# Recognition of bacterial ribosome-binding factor A by a minibinder

Target, ribosome-binding factor A: MAVKKRRQEKICAFLRNIISSFIKTRIDKRIIVTVMRVEITDDLEQAKIFVSVFPDEKEKNILKLLDDLKPELVYYIRKQIKSFLPDIFFEIDKSIKLERKIEEALKNNGHVAPATRDPAKLDK

Starting binder: HRRRRRWIRVGFSEDQIRFLYLLHELADRNEGSPYGEDFIQLARLFQEIQHEDDDEELADRFEHELQRLLNNGDFDGETREIIREALDDFRKML

Predicted starting complex, target first:
Amino acid sequence: MAVKKRRQEKICAFLRNIISSFIKTRIDKRIIVTVMRVEITDDLEQAKIFVSVFPDEKEKNILKLLDDLKPELVYYIRKQIKSFLPDIFFEIDKSIKLERKIEEALKNNGHVAPATRDPAKLDK
Amino acid sequence: HRRRRRWIRVGFSEDQIRFLYLLHELADRNEGSPYGEDFIQLARLFQEIQHEDDDEELADRFEHELQRLLNNGDFDGETREIIREALDDFRKML
């Protein structure tokens, strides 16, 4: 249990680091693409890479680009590690959009936010 | 309810996410000016600071760049307040 968690954390940290490096040289300098988090399954077979994209209108284009670049990314990673590599999936992270919505709601309600970051008010 | 999947997560903390929001806001507010590019590059640099090696040096560079923008930039009061908040938040994360 504990040993498995530590290995998964190491793999997540490695993936965050190496994918960020890969993106840095392959994405238009005027677009912010941030690897916000990495999640990996217990069996180490799948990893989700959550990215935020600025400006927002570039999200779909960047997600498609990352999917198209995935074989090159796998090759880039394979040059650096000899062990197995989980299947990699890119997803859009919505955390920054949530922060924007919270900030906008607080300004409209006149609150200065000593804020809880609790998303309890989120309705879809 | 505490039904969690068996996924391990490594990522930015809530404070770091808030900080990135501020950088995105600054970039958006300054779209079309030379300052917009500065804030975009700062957001990209922040991601690099998450790497283990030499992030103390990168962190110092980041702070000085943000302070330089606050000191020398031509911003309205609301934008200046966001820059000050960002700088203060960055220092707390160090």
């Amino acid at each position: 249990m504990a040993v498995k968690k530590r290995r998964q954390e190491k793999i997540c940290a490695f993936l965050r680091n190496i994918i960020s490096s890969f993106i840095k040289t392959r994405i238009d300098k005027r677009i912010i693409v941030t690897v916000m988090r990495v999640e990996i399954t217990d069996d180490l077979e799948q990893a989700k890479i959550f990215v935020s994209v600025f400006p927002d209108e570039k999200e779909k284009n960047i997600l498609k680009l990352l999917d198209d670049l995935k074989p090159e990314l796998v090759y880039y990673i394979r040059k650096q590690i000899k062990s197995f590599l989980p299947d990699i999936f890119f997803e859009i992270d919505k955390s920054i959009k949530l922060e924007r919505k919270i900030e906008e709601a607080l300004k409209n309600n006149g609150h200065v936010a000593p804020a809880t970051r609790d998303p309890a008010k989120l309705d879809k | 309810h505490r039904r969690r999947r068996r996924w391990i997560r490594v990522g930015f903390s809530e404070d770091q996410i808030r900080f990135l929001y501020l950088l995105h806001e600054l970039a958006d507010r300054n779209e079309g000016s030379p300052y917009g590019e500065d804030f975009i590059q700062l957001a990209r640099l922040f991601q690099e600071i998450q790497h283990e090696d030499d992030d103390e040096e990168l962190a110092d560079r980041f702070e000085h760049e943000l302070q330089r923008l606050l000191n020398n930039g031509d911003f309205d009061g609301e934008t200046r307040e966001i820059i000050r908040e960002a700088l203060d938040d960055f220092r707390k994360m160090l």

All structures were predicted, and every effect on binding was inferred from those models rather than measured.

## The second helix and the strand

When H51F was introduced in the first round, we saw much looser predicted binding. H51, in the binder's second helix, had hydrogen-bonded to target N17, whereas phenylalanine found no lasting partner. Binder Q47 also lost its hydrogen bonds to target S20 and the V35 backbone. A ring unable to hydrogen-bond probably suited this polar patch poorly, and the starting design remained the running best.

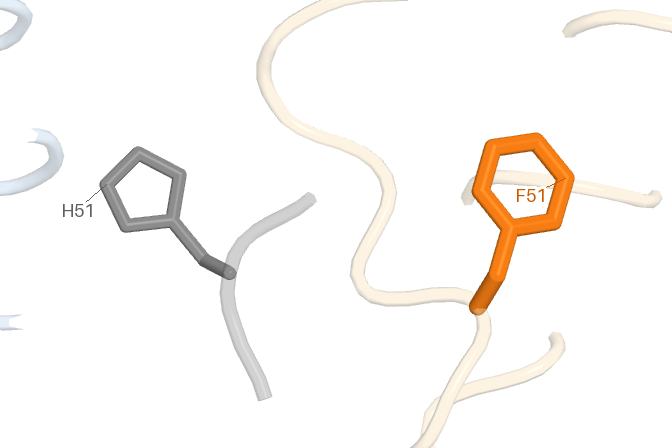
H51F, with the old binder laid onto the new pose, the old side chain gray and the new one orange; target residues, blue in close-ups, are too distant to appear. Each close-up shows one of several predicted models, with close polar atoms joined by dashes; the description keeps to bonds found in a majority of the models.

For R9Y/I17M/A43F, the predicted binding outlook was negative. In the binder's strand, Y9 kept contact with target E39 but left R37. M17 in the first helix still met target M36 and S95, and F43 in the second still met I32, so neither reached a new partner. Binder Q47 lost its hydrogen bond to target S20. No single substitution could be blamed, and all were dropped.

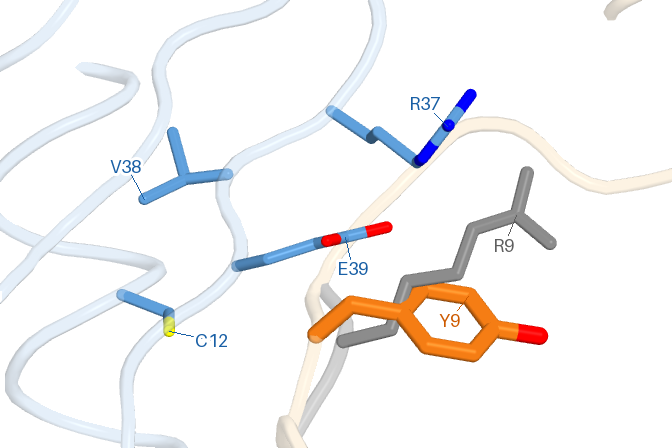
R9Y beside target C12, R37, V38 and E39.

Under A43M alone, the modelled interface became stronger. The binder's alanine had reached only target I32, while methionine touched both I32 and F54. Its long, flexible, nonpolar side chain plausibly filled the space between them. Nearby, binder Q47 gained a hydrogen bond to target T34 and lost the one to S20. This design became the running best.

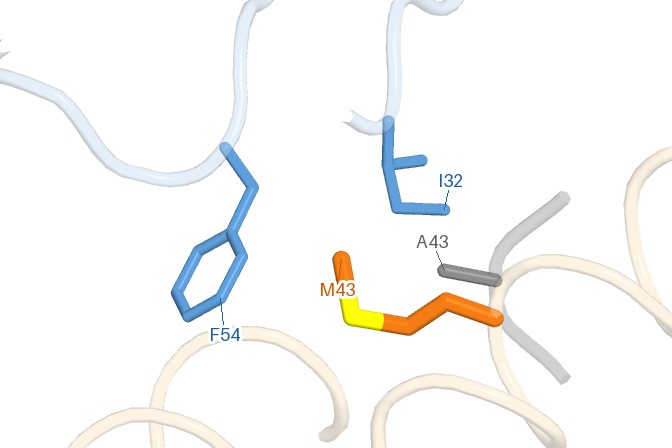
A43M with target I32 and F54.

R9N/V10K/H24V appeared highly detrimental to predicted binding and was discarded. Binder R9 had lain against target E39, V10 against E9 and C12 while pairing with the V38 backbone, and H24 against F54 and I96. The variant could not be placed reliably on the target. Crowding a lysine into the strand pairing or shrinking the ring at position 24 might have been responsible.

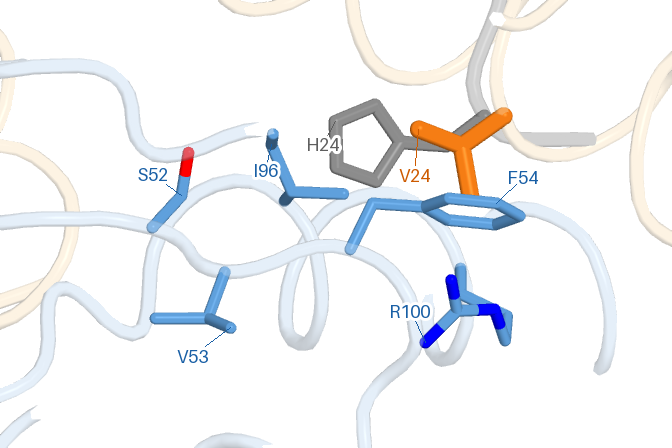
H24V near target S52, V53, F54, I96 and R100, with the variant laid onto the earlier design's pose.

## The polar face of the second helix and the strand pairing

With R44N/E48R introduced, we saw steady predicted binding. Binder N44 preserved the arginine's hydrogen bond to the target K29 backbone, though not its packing against K29 and I32. Position 48 only grazed target K24 with either charge, which may explain why the reversal was tolerated. The running best was unchanged.

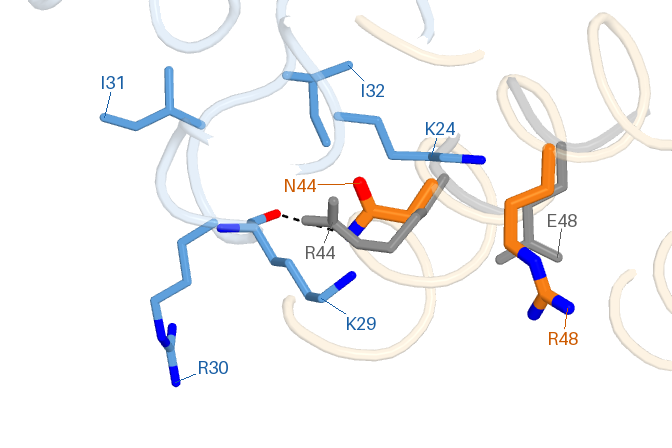
R44N/E48R near target K24, K29, R30, I31 and I32.

The computed outlook for Q50V was strongly negative. Neither glutamine nor valine at this second-helix position held a persistent contact with the target. Farther away, binder R18 lost its salt bridge to target E103, and R18 and Y21 lost packing against E99, while other contacts formed at T34 and M36. The local contacts did not explain so large a decline, and the variant was set aside.

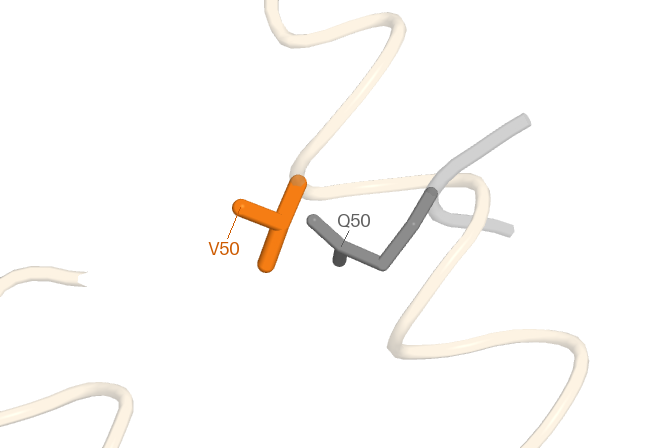
Q50V, with no target residue near enough to be drawn.

Under W7K/I8D/V10T, the predicted interface became neither stronger nor weaker. Binder W7 had spread across target E39, I40, T41, Q46 and K48, and lysine gave up that coverage. D8 lost the backbone hydrogen bond to target I40. T10, branched like valine, kept the V38 pairing and the contacts with E9 and C12, adding A13. The outer end of the strand thus seemed dispensable, but the running best stood.

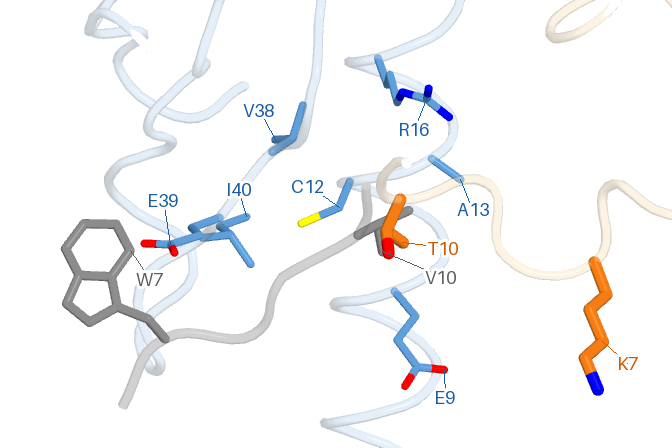
V10T and W7K with target E9, C12, A13, R16, V38, E39 and I40.

R44H/Q47N/Q50V appeared beneficial to modelled binding and became the running best, alongside A43M. Binder H44 retained the K29 backbone hydrogen bond and the packing against target K29 and I32. The shorter N47 kept hydrogen bonds to T34 and the V33 backbone and now also rested against T34, while V50 merely brushed R16. Binder L20 gained target T34 and I96, suggesting a closer fit. Since Q50V alone had fared badly, its effect seemed to depend on its neighbours; no one substitution could be credited.

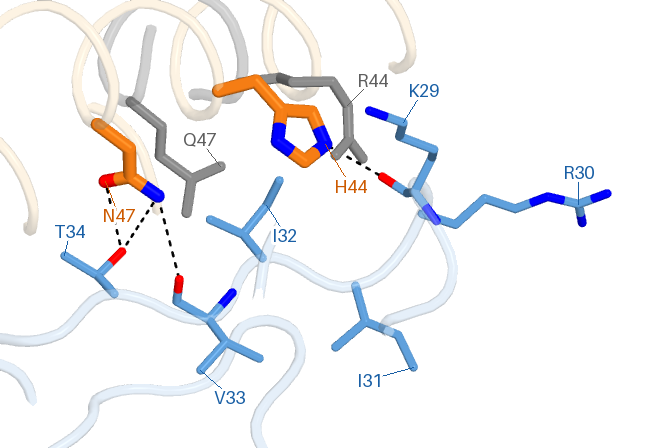
R44H and Q47N along target K29, R30, I31, I32, V33 and T34.

## The strand and its flanking loops

On introducing W7R/V50A, we saw predicted binding hold level. Binder R7 formed no stable replacement for the tryptophan's broad contact around target T41, and A50, like valine, only skimmed R16. Neither side chain seemed essential, and the running best was retained.

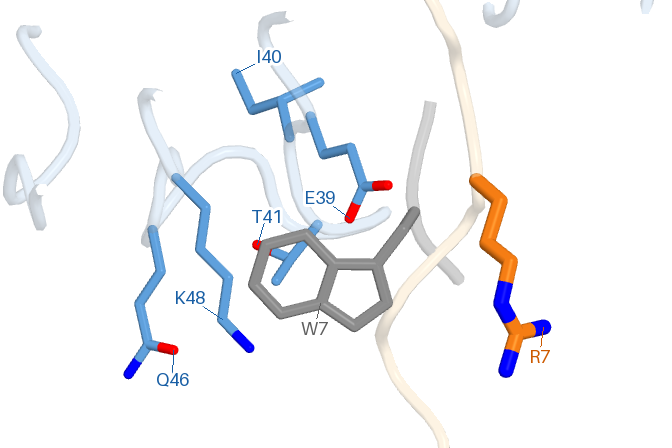
W7R near target E39, I40, T41, Q46 and K48.

The predicted outlook for R5H/G11A was neutral. In the binder's opening loop, histidine lost the arginine's contact with target T41 and its hydrogen bond to Q46. In the strand, the added methyl of A11 settled against target R37. Both changes may have been minor, or they may have cancelled; neither was kept.

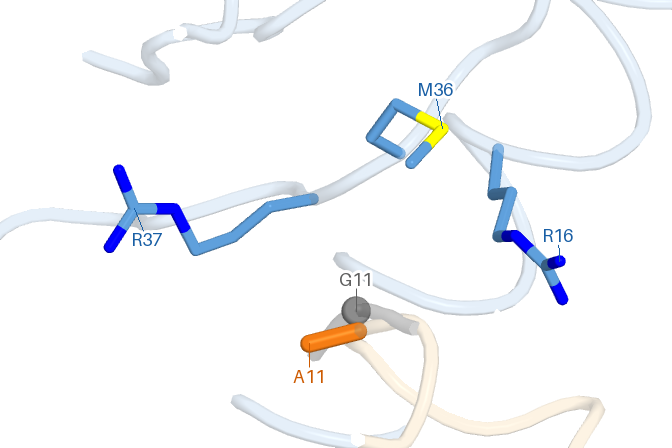
G11A beside target R16, M36 and R37.

Under F12L/H51D, the computed interface became stronger, and both substitutions joined the running best. L12, in the loop after the binder's strand, gave up target T34 but kept its packing and backbone hydrogen bond with M36, which binder I17 now touched as well. D51 exchanged the histidine's contacts with target N17 and S20 for a salt bridge to R16, although binder E48 lost its bridge to K24. Charge pairing offered a plausible reason for the gain, in keeping with phenylalanine's poor showing at 51, but the leucine's share was unknown.

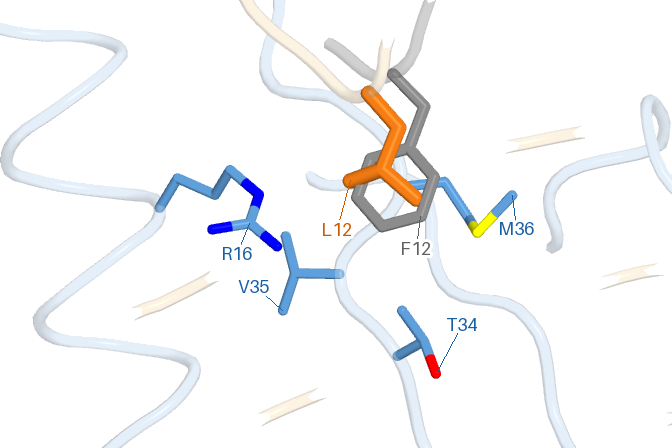
F12L with target R16, T34, V35 and M36.

## The first helix and the charged margins

L12K/R18I/A27E appeared severely detrimental to predicted binding and was rejected. Binder L12 had rested on target M36, R18 had formed salt bridges with E99 and E103, and A27 had touched F54. No trustworthy complex emerged for the variant. Placing charges against nonpolar surfaces and removing a charge from an acidic one were all plausible causes, which this round could not separate.

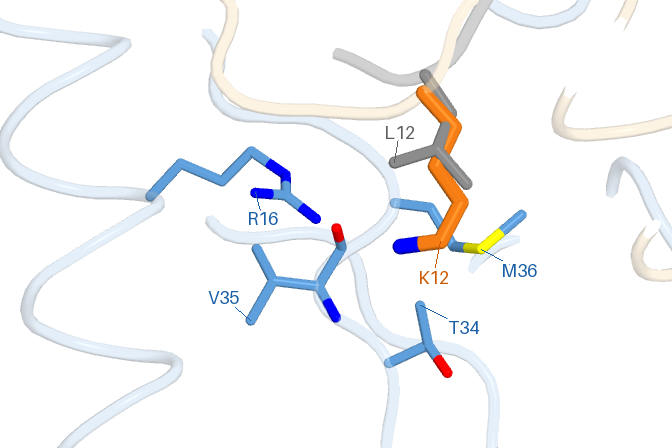
L12K near target R16, T34, V35 and M36, with the variant laid onto the earlier design's pose.

When Y21H/E78R was introduced, we saw little change in modelled binding. Binder H21 lost the tyrosine's contact with target I96 but stayed against E99 and R100 and hydrogen-bonded to E103. In the binder's fourth helix, R78 gave up the salt bridge to target K107, suggesting that this outlying pair was not critical. The running best stayed in place.

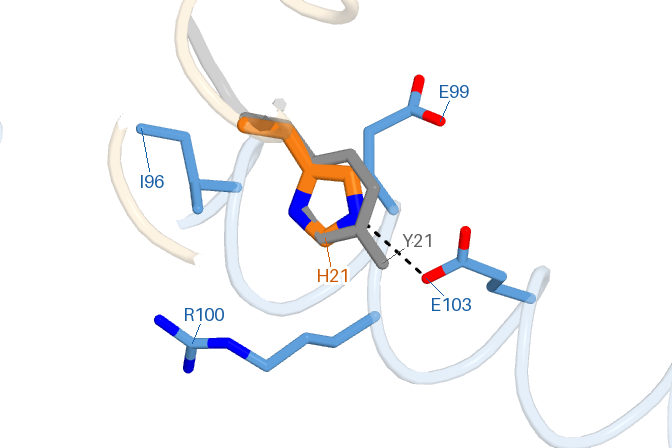
Y21H among target I96, E99, R100 and E103.

For R9K/N47K, the expected binding outlook was sharply negative, and the pair was dropped. Binder K9 still touched target E39 but lost the salt bridge that R9 made in the running best. K47 rested on target V33 without the asparagine's hydrogen bonds to V33 and T34, and the first helix lost contacts with S95, I96 and E99. A long, charged side chain may have fitted badly where an amide had served, though its effect was not isolated.

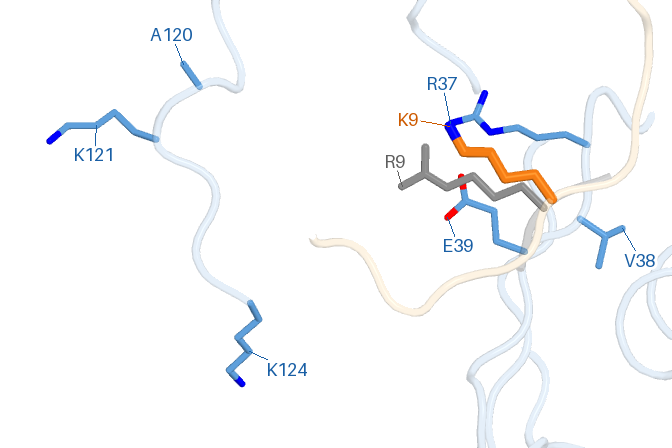
R9K with target R37, V38, E39, A120, K121 and K124.

Under I8D, the predicted interface was about as strong as before. The binder's aspartate kept the backbone hydrogen bond to target I40 and the contact with Q8, but lost K5 and E9 and lay near the like-charged D42. Binder E48 regained its salt bridge to target K24. Position 8 apparently did not require a nonpolar side chain, but the substitution was not adopted.

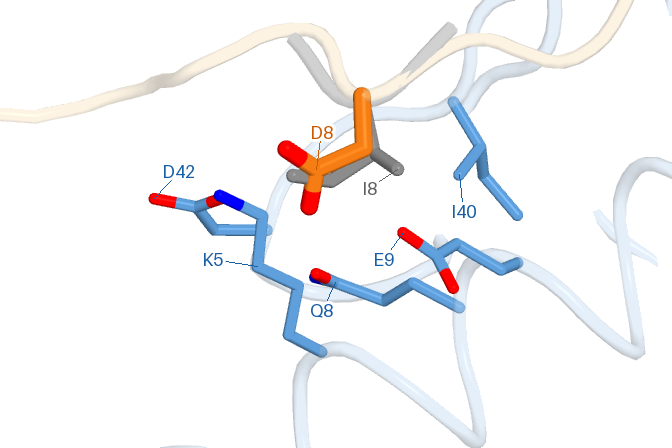
I8D beside target K5, Q8, E9, I40 and D42.

W7K/R9G/G36Y appeared inconsequential for predicted binding, although the binder shifted on the target. Binder K7 touched only target E39, G9 lost the salt bridge there, and Y36 in the second helix reached F54, which glycine had not. Binder Y21 gained target M36, S52 and D93, while binder R6 lost its backbone bond to D42. Gains may have offset losses, and the running best was unchanged.

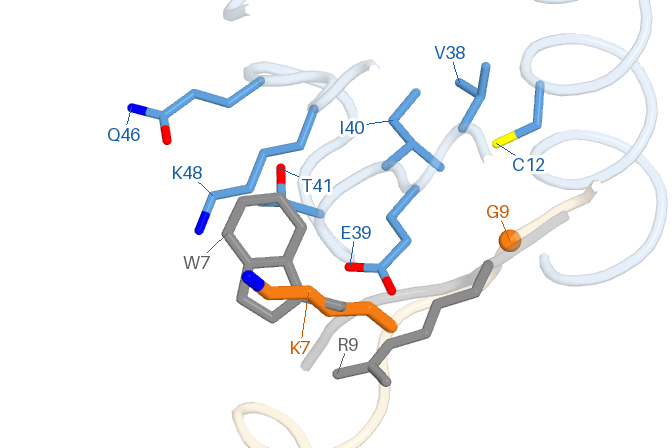
W7K and R9G near target C12, V38, E39, I40, T41, Q46 and K48.

## The interface as a whole

The best design overall carried F12L/A43M/R44H/Q47N/Q50V/H51D. Its interface was modelled with confidence, and its predicted binding was far better than that of the start.

Final binder: HRRRRRWIRVGLSEDQIRFLYLLHELADRNEGSPYGEDFIQLMHLFNEIVDEDDDEELADRFEHELQRLLNNGDFDGETREIIREALDDFRKML

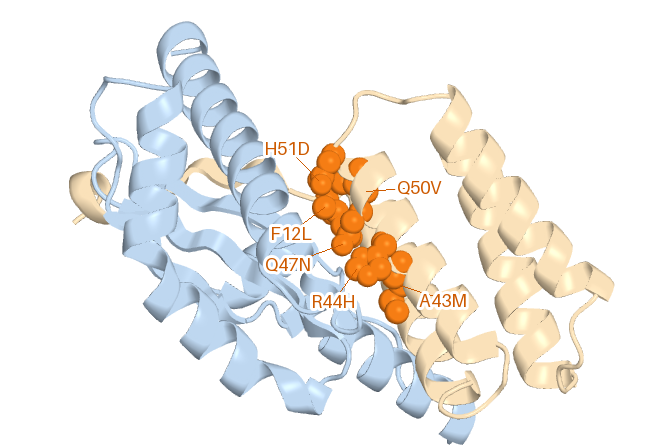
The final complex, with the target pale blue, the binder pale orange and side chains that differ from the start as orange spheres.

The predictions favored a binder that paired its backbone with target V38 and M36 through positions 10 and 12, with a small branched residue at 10 and a nonpolar one at 12. They also favored covering the target's nonpolar patch of I32, M36, F54 and I96, here with binder I17, L20, H24, A27, I40 and M43. Methionine at 43 was the only gain traced to a single substitution.

Around that patch, the favored designs placed a hydrogen-bonding residue at binder position 44 for the target K29 backbone, a short amide at 47 for V33 and T34, an aspartate at 51 for R16, and an arginine at 18 for E99 and E103. Binder positions 5, 7, 8, 48 and 78 tolerated quite different side chains despite their contacts.

The models argued against phenylalanine at 51 and against Q50V without its accompanying substitutions. Lysine at 10, 12 or 47, glutamate at 27, valine at 24 and isoleucine at 18 also merited caution, although each was seen only in a combination predicted to bind much more weakly.